The target was a DinB-like domain-containing protein from Flavobacteriia, possibly a single domain of the full protein. Its binding site was a mostly helical surface, lined with tyrosines and histidines and bordered by loops bearing charged residues.

Target sequence: MFQLKDINSDEYSDYYSSYLSLVDQEAALDHVLQDSLESTLSLLDDIDKPFSYKYAANKWSIGQVLMHDIDTERVFAYRALRFMRKDASVLPGFDQDVFVDALGDLAFAKAELQQSIIATRNATIQLFKNVTEESLKFKGNASGQVMTARVIPFLIAGHNSHHEKVIRERYLT

Starting binder, a 76-residue minibinder: METPEERLRRVLSEEVRIEELVKVFIDWLHDEHGGADPVDPITFEVLRLRPESTTEAAKRRNVKRIKRLAREMRAR

Structure prediction before any mutation:
Amino acid sequence: MFQLKDINSDEYSDYYSSYLSLVDQEAALDHVLQDSLESTLSLLDDIDKPFSYKYAANKWSIGQVLMHDIDTERVFAYRALRFMRKDASVLPGFDQDVFVDALGDLAFAKAELQQSIIATRNATIQLFKNVTEESLKFKGNASGQVMTARVIPFLIAGHNSHHEKVIRERYLT
Amino acid sequence: METPEERLRRVLSEEVRIEELVKVFIDWLHDEHGGADPVDPITFEVLRLRPESTTEAAKRRNVKRIKRLAREMRAR
Repeated sequence: MFQLKDINSDEYSDYYSSYLSLVDQEAALDHVLQDSLESTLSLLDDIDKPFSYKYAANKWSIGQVLMHDIDTERVFAYRALRFMRKDASVLPGFDQDVFVDALGDLAFAKAELQQSIIATRNATIQLFKNVTEESLKFKGNASGQVMTARVIPFLIAGHNSHHEKVIRERYLT
Repeated sequence: METPEERLRRVLSEEVRIEELVKVFIDWLHDEHGGADPVDPITFEVLRLRPESTTEAAKRRNVKRIKRLAREMRAR
């Protein structure tokens, strides 16, 4: 099983380095997604604001941030699938602002978001259950940048940790 | 403490080294634009730059390119 410290710097863009810095170097691939889920569930319990709350008019609501985390995980899991099947095609990026704008004026009930977060994470965990080391190390192409499947669980965890900090520091204080 | 937005705004009005600008811009993207992808492939191109193999003229051009991109994104 791989730990974050086993990931080489030629497996991802430096764009993502700060997300990886939020994850323990000894975190193991087979636990990191579950640990991240537990942190997110704890965050949901700590939120005492409505999920429609924005700390400023031009910022996302809490619900939009969480939905962005879900969307991002789905895109990254899709990339991981393609890379583990040794698909060398250049996969597109996505515009997060466009994705969030497409949600429109949806109301985000805590229970619905929680169900979505759990379902999405469980699917991602299962994606990595029956894999070979060779497939995990295949150097894929995301938007012109190298990315391996094995770095993706750590990227999901780090990205979620970043937005948890944003919620706690900007929305809950 | 200076937020990523405040730091970017300050850096846009200053003469800065490419390394500092890239760090400030990435921190801003992570904070203000979701951070999962940089949206624009120019950001990825700039991140591939190796200081030891990049001329001072190329660094200056890339500083201008990143500043232009940042201003465009802030205006959206």

In the starting model, the binder's second helix lay against target Tyr15, and the following loop, residues 31 to 39, ran through the site. Mutations always refer to the binder, and each step was compared with the reference, the best design up to that point. All structures and changes in binding came from computation, not from experiment.

Step 1, His33Leu + Arg76Lys, made predicted binding much weaker. In the binder's loop, His33 had hydrogen-bonded to target Asp97 and, through its backbone, to target Gln96, while Arg76 at the end of the chain had no lasting contact. Leucine has no polar side-chain group, which may explain the loss, but the variant could not be placed reliably.

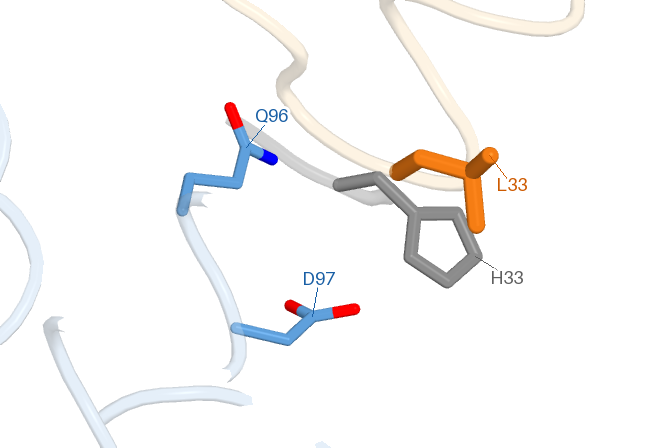
His33Leu near target Gln96 and Asp97, with the old side chain gray, the new one orange and target residues blue. Only one of the repeated predictions is pictured each time, with dashes for its possible hydrogen bonds; the text goes by what most predictions agree on, which may be fewer bonds.

In step 2, Asp31Ser + Asp37Gly was expected to hurt badly. Binder Asp31 had formed a salt bridge with target Arg170. Binder Asp37 had formed one with target Arg79, alongside hydrogen bonds to Tyr15, Tyr16, Phe94 and Gln96. No dependable pose emerged, plausibly because both arginines were left without their acidic partners.

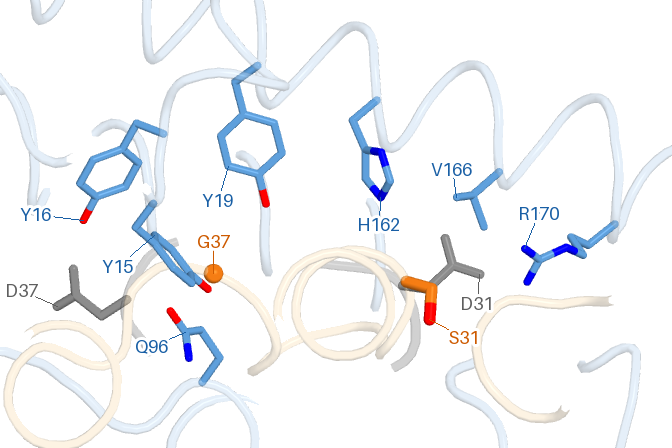
Asp31Ser + Asp37Gly laid onto the earlier pose, with target Tyr15, Tyr16, Gln96 and Arg170.

Step 3 brought Pro4Val + Ala36Gly, and predicted binding was stronger. Binder Ala36 had rested against target Thr72, Phe94 and Gln96, whereas glycine only skimmed these and their neighbors. Position 4, in the first helix, went from grazing target Arg170 to no regular contact. The contacts did not explain the gain, though glycine may have let the loop settle more easily. This variant became the reference.

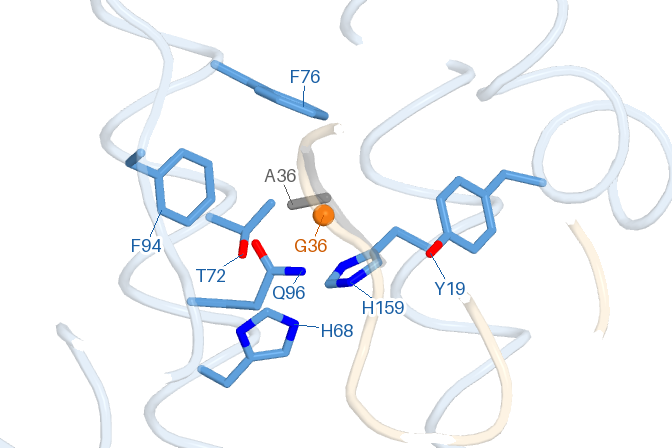
Ala36Gly among target Tyr19, His68, Thr72, Phe76, Phe94, Gln96 and His159.

With Leu29Tyr + Asp37Ala in step 4, predicted binding became far weaker. Binder Leu29, in the second helix, had only brushed target Tyr15, while Asp37 again lost the carboxylate that paired with target Arg79. As in step 2, the pose was uncertain, suggesting that this acid mattered, although the larger tyrosine could also have interfered.

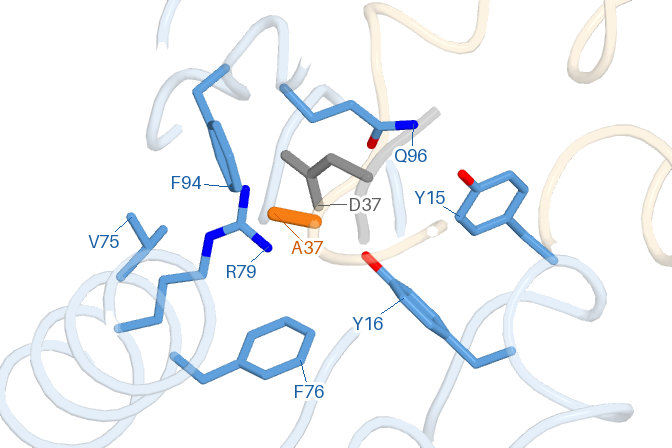
Asp37Ala with target Tyr15, Tyr16, Arg79, Phe94 and Gln96.

Gly34Pro + Val39Ser, step 5, was expected to hurt greatly. Binder Gly34 had lain close to target Tyr19, Trp60, His68, His159 and His163, and Val39 had leaned on target Asp95. Proline restricts the backbone and removes its amide hydrogen, while serine offers less surface than valine. Either could have unsettled the loop, and the model gave no trustworthy placement.

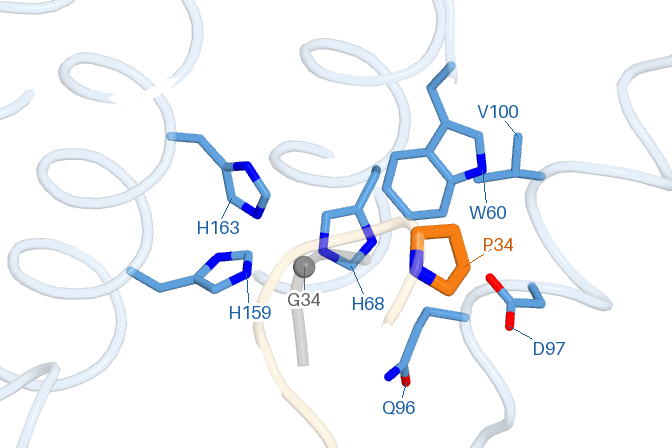
Gly34Pro laid onto the earlier pose, near target Trp60, His68, His159 and His163.

Step 6, Glu32Asp + Arg60Ala, was expected to help. In the reference, binder Glu32 only grazed target Lys59. The shorter aspartate formed salt bridges with target Lys59 and Arg170 and a hydrogen bond with Tyr55. Nearby, binder Asp31, His33 and Gly34 gained hydrogen bonds to target His162, Trp60 and His159, respectively, though Asp37 lost its bond to Gln96. Binder position 60, in the fourth helix, stayed clear of the target, so a better-placed charge was the likelier cause. Both mutations were carried forward.

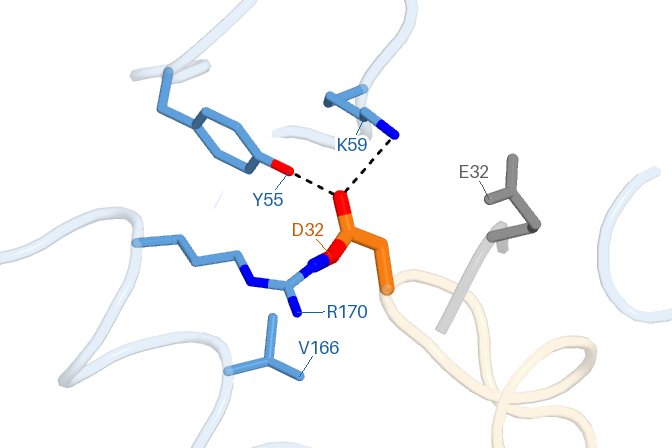
Glu32Asp with target Tyr55, Lys59, Val166 and Arg170, the old binder laid onto the new pose.

Predicted binding after Ile26Thr + Gly35Asn, in step 7, was much weaker. Binder Ile26 had covered target Tyr15 from the second helix, and the backbone of Gly35 had hydrogen-bonded to target Tyr19. Threonine offers the ring less nonpolar surface, and asparagine may have crowded the loop. With no reliable pose, both explanations remained tentative.

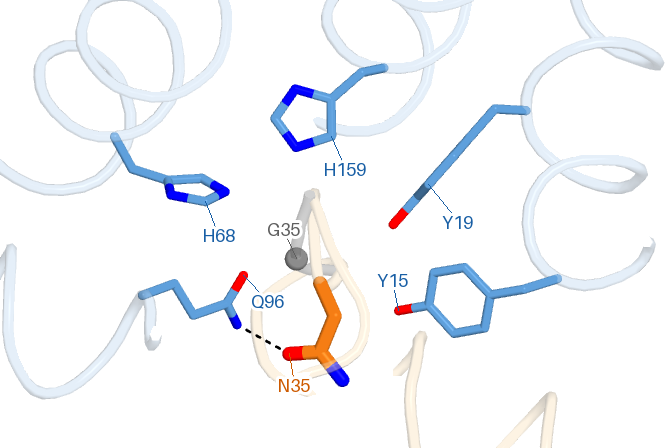
Gly35Asn near target Tyr15, Tyr19, His68, Gln96 and His159.

Step 8 combined Pro38Leu + Leu47His and was expected to hurt severely. Binder Pro38, in the loop, and Leu47, in the third helix, had both pressed against target Tyr15, with Leu47 also reaching Asp14. The variant's position could not be established. Losing proline's rigidity or leucine's nonpolar surface may have spoiled the fit around the tyrosine.

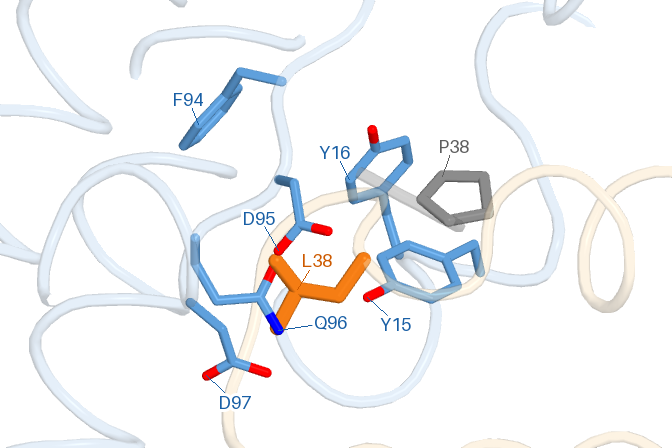
Pro38Leu laid onto the earlier pose, with target Tyr15, Tyr16 and Phe94 to Asp97.

For Val22Phe + Pro51Arg in step 9, predicted binding came out stronger. Binder Val22, in the second helix, had scarcely reached target Asp14, whereas the larger phenylalanine lay against it. In the third helix, position 51 traded a faint contact with target Asp14 for one with Gln145, and binder Arg50 lost its salt bridge to Asp14. Added contact from the ring, or a more regular helix without proline, may have outweighed that loss. The pair joined the reference.

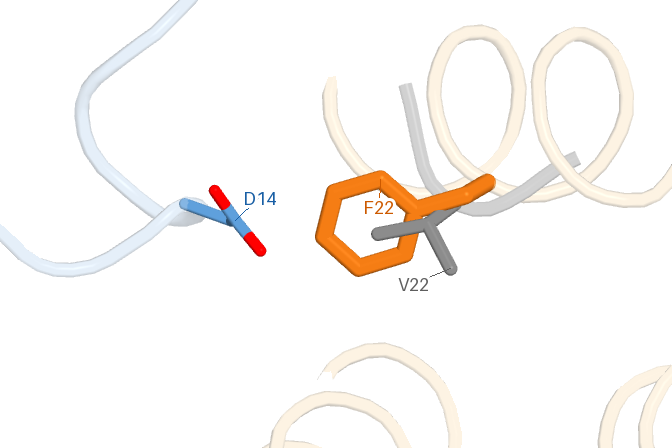
Val22Phe beside target Asp14.

In step 10, Asp32Gln + Gly34Pro left predicted binding far weaker. Neutral glutamine kept none of binder Asp32's contacts with target Tyr55, Lys59 and Arg170. Proline sat against target Trp60 and His163, but lacked Gly34's backbone hydrogen bonds to Tyr19, His68, His159 and His163. Binder Asp31 and His33 also lost hydrogen bonds, suggesting that this whole stretch had loosened.

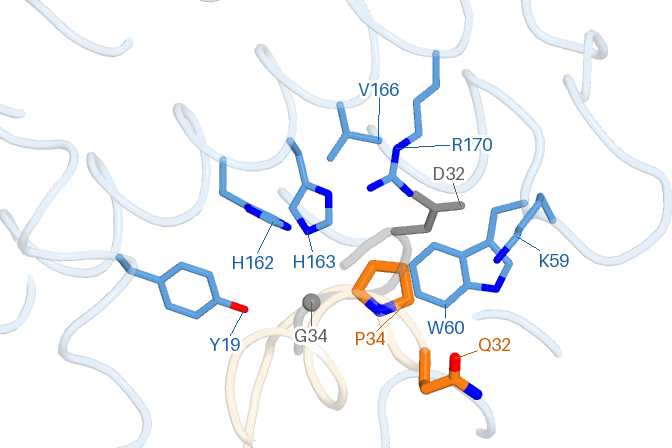
Asp32Gln + Gly34Pro with target Tyr19, Lys59, Trp60, His163 and Arg170.

Step 11, Gly34Pro + Ala58Ile, was expected to hurt. This time the proline retained backbone hydrogen bonds to target His68 and His163, but not to Tyr19 or His159. Binder position 58, in the fourth helix, made no consistent contact either way. Proline therefore seemed the probable cause, and the milder loss than in step 10 was consistent with the value of keeping Asp32.

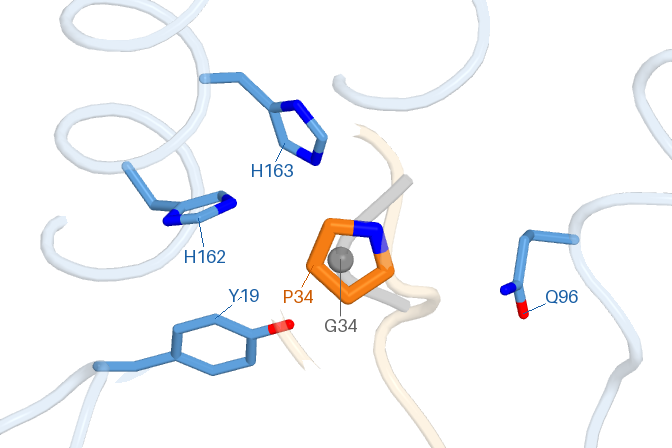
Gly34Pro with target Tyr19, Gln96, His162 and His163.

Phe22Leu + Val39Leu gave weaker predicted binding in step 12. Binder Leu22 still met target Asp14, and Leu39 reached target Gly93 as well as Asp95. Although some hydrogen bonds formed elsewhere, those from binder His30, Gly34 and Asp37 to target Ser18, Tyr19 and Tyr15, respectively, disappeared. The leucines may have shifted the loop enough to cancel any benefit of the extra contact.

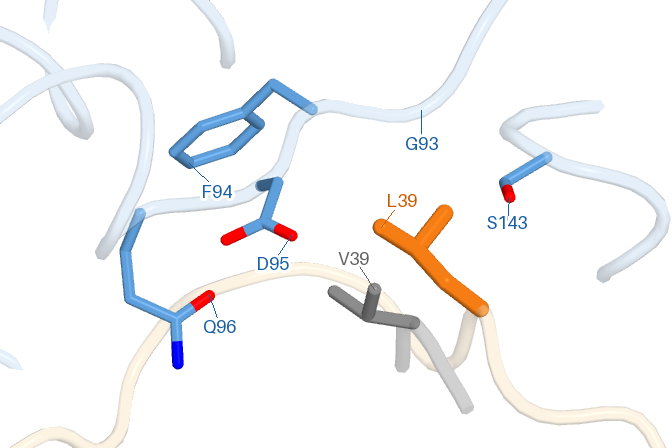
Val39Leu near target Gly93, Phe94, Asp95, Gln96 and Ser143.

At step 13, Leu47Arg + Arg51Gln was expected to hurt considerably. Binder position 47 left target Asp14 and Tyr15, with the arginine instead hydrogen-bonding to the backbone of Ser143 and touching Gln145. Binder Gln51 also bonded to target Gln145. These polar contacts apparently could not replace leucine's cover over Tyr15, a reading that also fitted step 8.

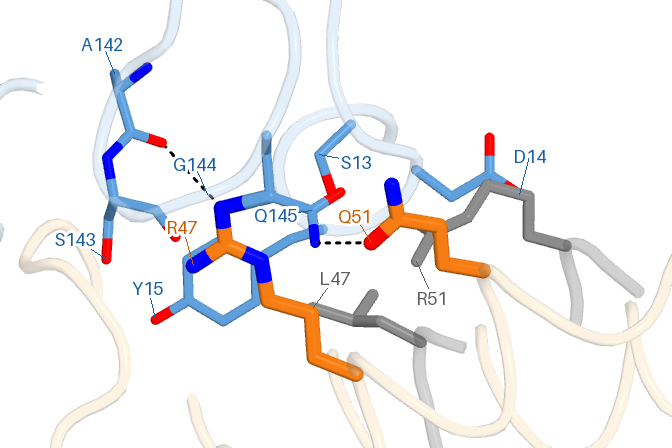
Leu47Arg + Arg51Gln with target Asp14, Tyr15, Ser143 and Gln145.

Predicted binding was weaker with His33Pro + Phe44Lys, step 14. Proline stayed against target Trp60 and gained a backbone hydrogen bond to His163, but lost binder His33's bonds to Trp60 and Gln96. In the third helix, Phe44 had rested on target Ser143 and Gln145, whereas lysine only skimmed Ser143. Binder Asp32 also lost its salt bridge to target Lys59, so several changes could have contributed.

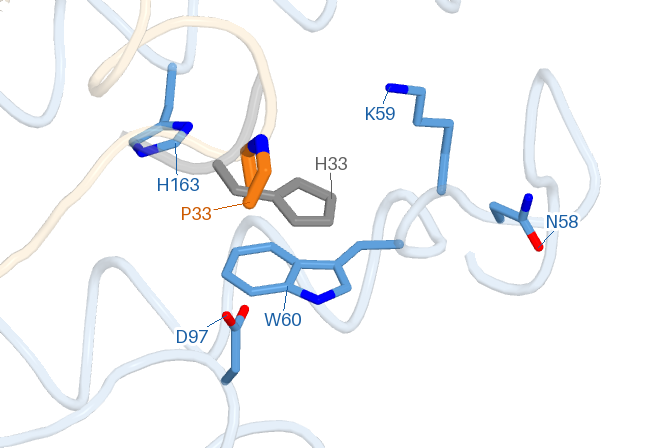
His33Pro with target Asn58, Lys59, Trp60, Asp97 and His163.

Step 15 introduced Gly35Tyr + Pro38Glu, and predicted binding was much weaker. Binder Glu38 gave up proline's contact with target Tyr15 for a hydrogen bond to Tyr16 and a salt bridge to Arg79. Tyr35, however, lost glycine's backbone bonds to target Tyr15 and Tyr19, and binder Gly34 lost its bonds to Tyr19, His159 and His163. As suspected in step 7, a side chain at position 35 may have kept the loop from seating.

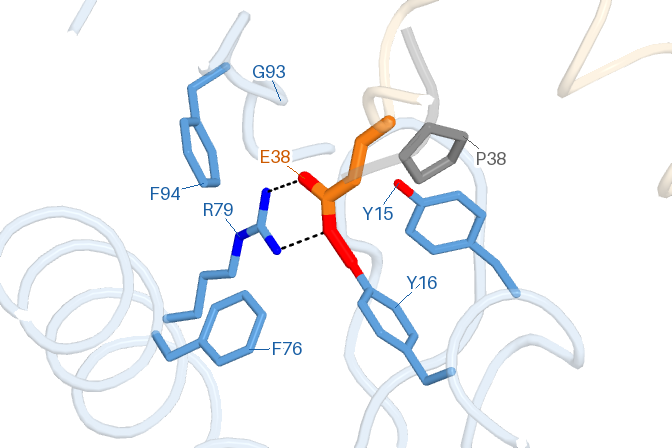
Pro38Glu with target Tyr15, Tyr16, Phe76, Arg79 and Phe94.

In step 16, Ile26Phe + Leu29Arg was expected to hurt. Binder Phe26 still touched target Tyr15, and Arg29 made only glancing contact with Tyr15 and Gln96. Despite gains elsewhere, the same hydrogen bonds were lost as in step 12, hinting that bulkier side chains on the second helix had nudged the loop out of position.

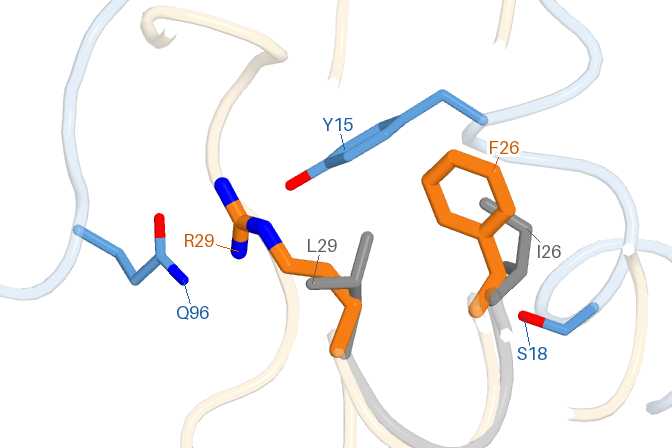
Ile26Phe + Leu29Arg with target Tyr15, Ser18 and Gln96.

The best design overall came from step 9 and carried Pro4Val + Val22Phe + Glu32Asp + Ala36Gly + Pro51Arg + Arg60Ala. Its predicted binding was much stronger than that of the starting binder, and its interface was modelled with confidence.

Final sequence: METVEERLRRVLSEEVRIEELFKVFIDWLHDDHGGGDPVDPITFEVLRLRRESTTEAAKARNVKRIKRLAREMRAR

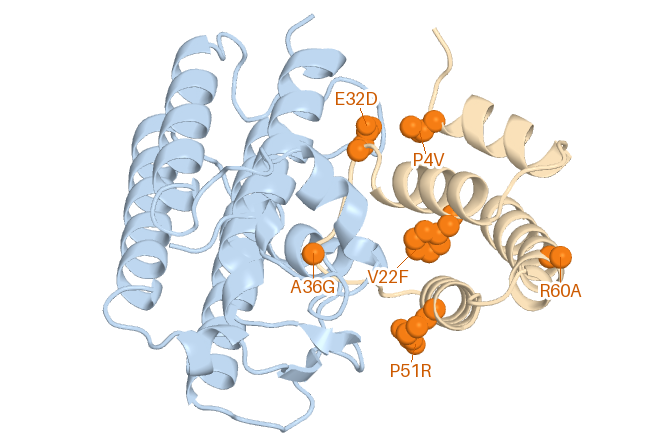
The final complex, with the target pale blue, the binder pale orange and side chains that differ from the start as orange spheres.

The predictions favored a binder whose loop lay close against the site, with glycines at positions 34 to 36 offering their backbone to target Tyr15, Tyr16, Tyr19, His68, His159 and His163. Acids flanked this stretch, with binder Asp31 facing target Arg170, Asp32 bridging Lys59 and Arg170, and Asp37 pairing with Arg79. Binder His30 supplied hydrogen bonds to target Tyr15 and Ser18, and His33 to Trp60 and Gln96. Around the loop, the favored side chains were nonpolar: binder Ile26, Pro38 and Leu47 over target Tyr15, Phe22 against Asp14, Val39 against Asp95, and Phe44 on Ser143 and Gln145.

Because mutations came in pairs, each individual preference remained an inference. Taken together, the predictions argued against proline at binder position 34, side chains at 35, replacing His33, removing the loop's acids, and polar substitutes for the residues covering target Tyr15, even when these made new hydrogen bonds or salt bridges elsewhere.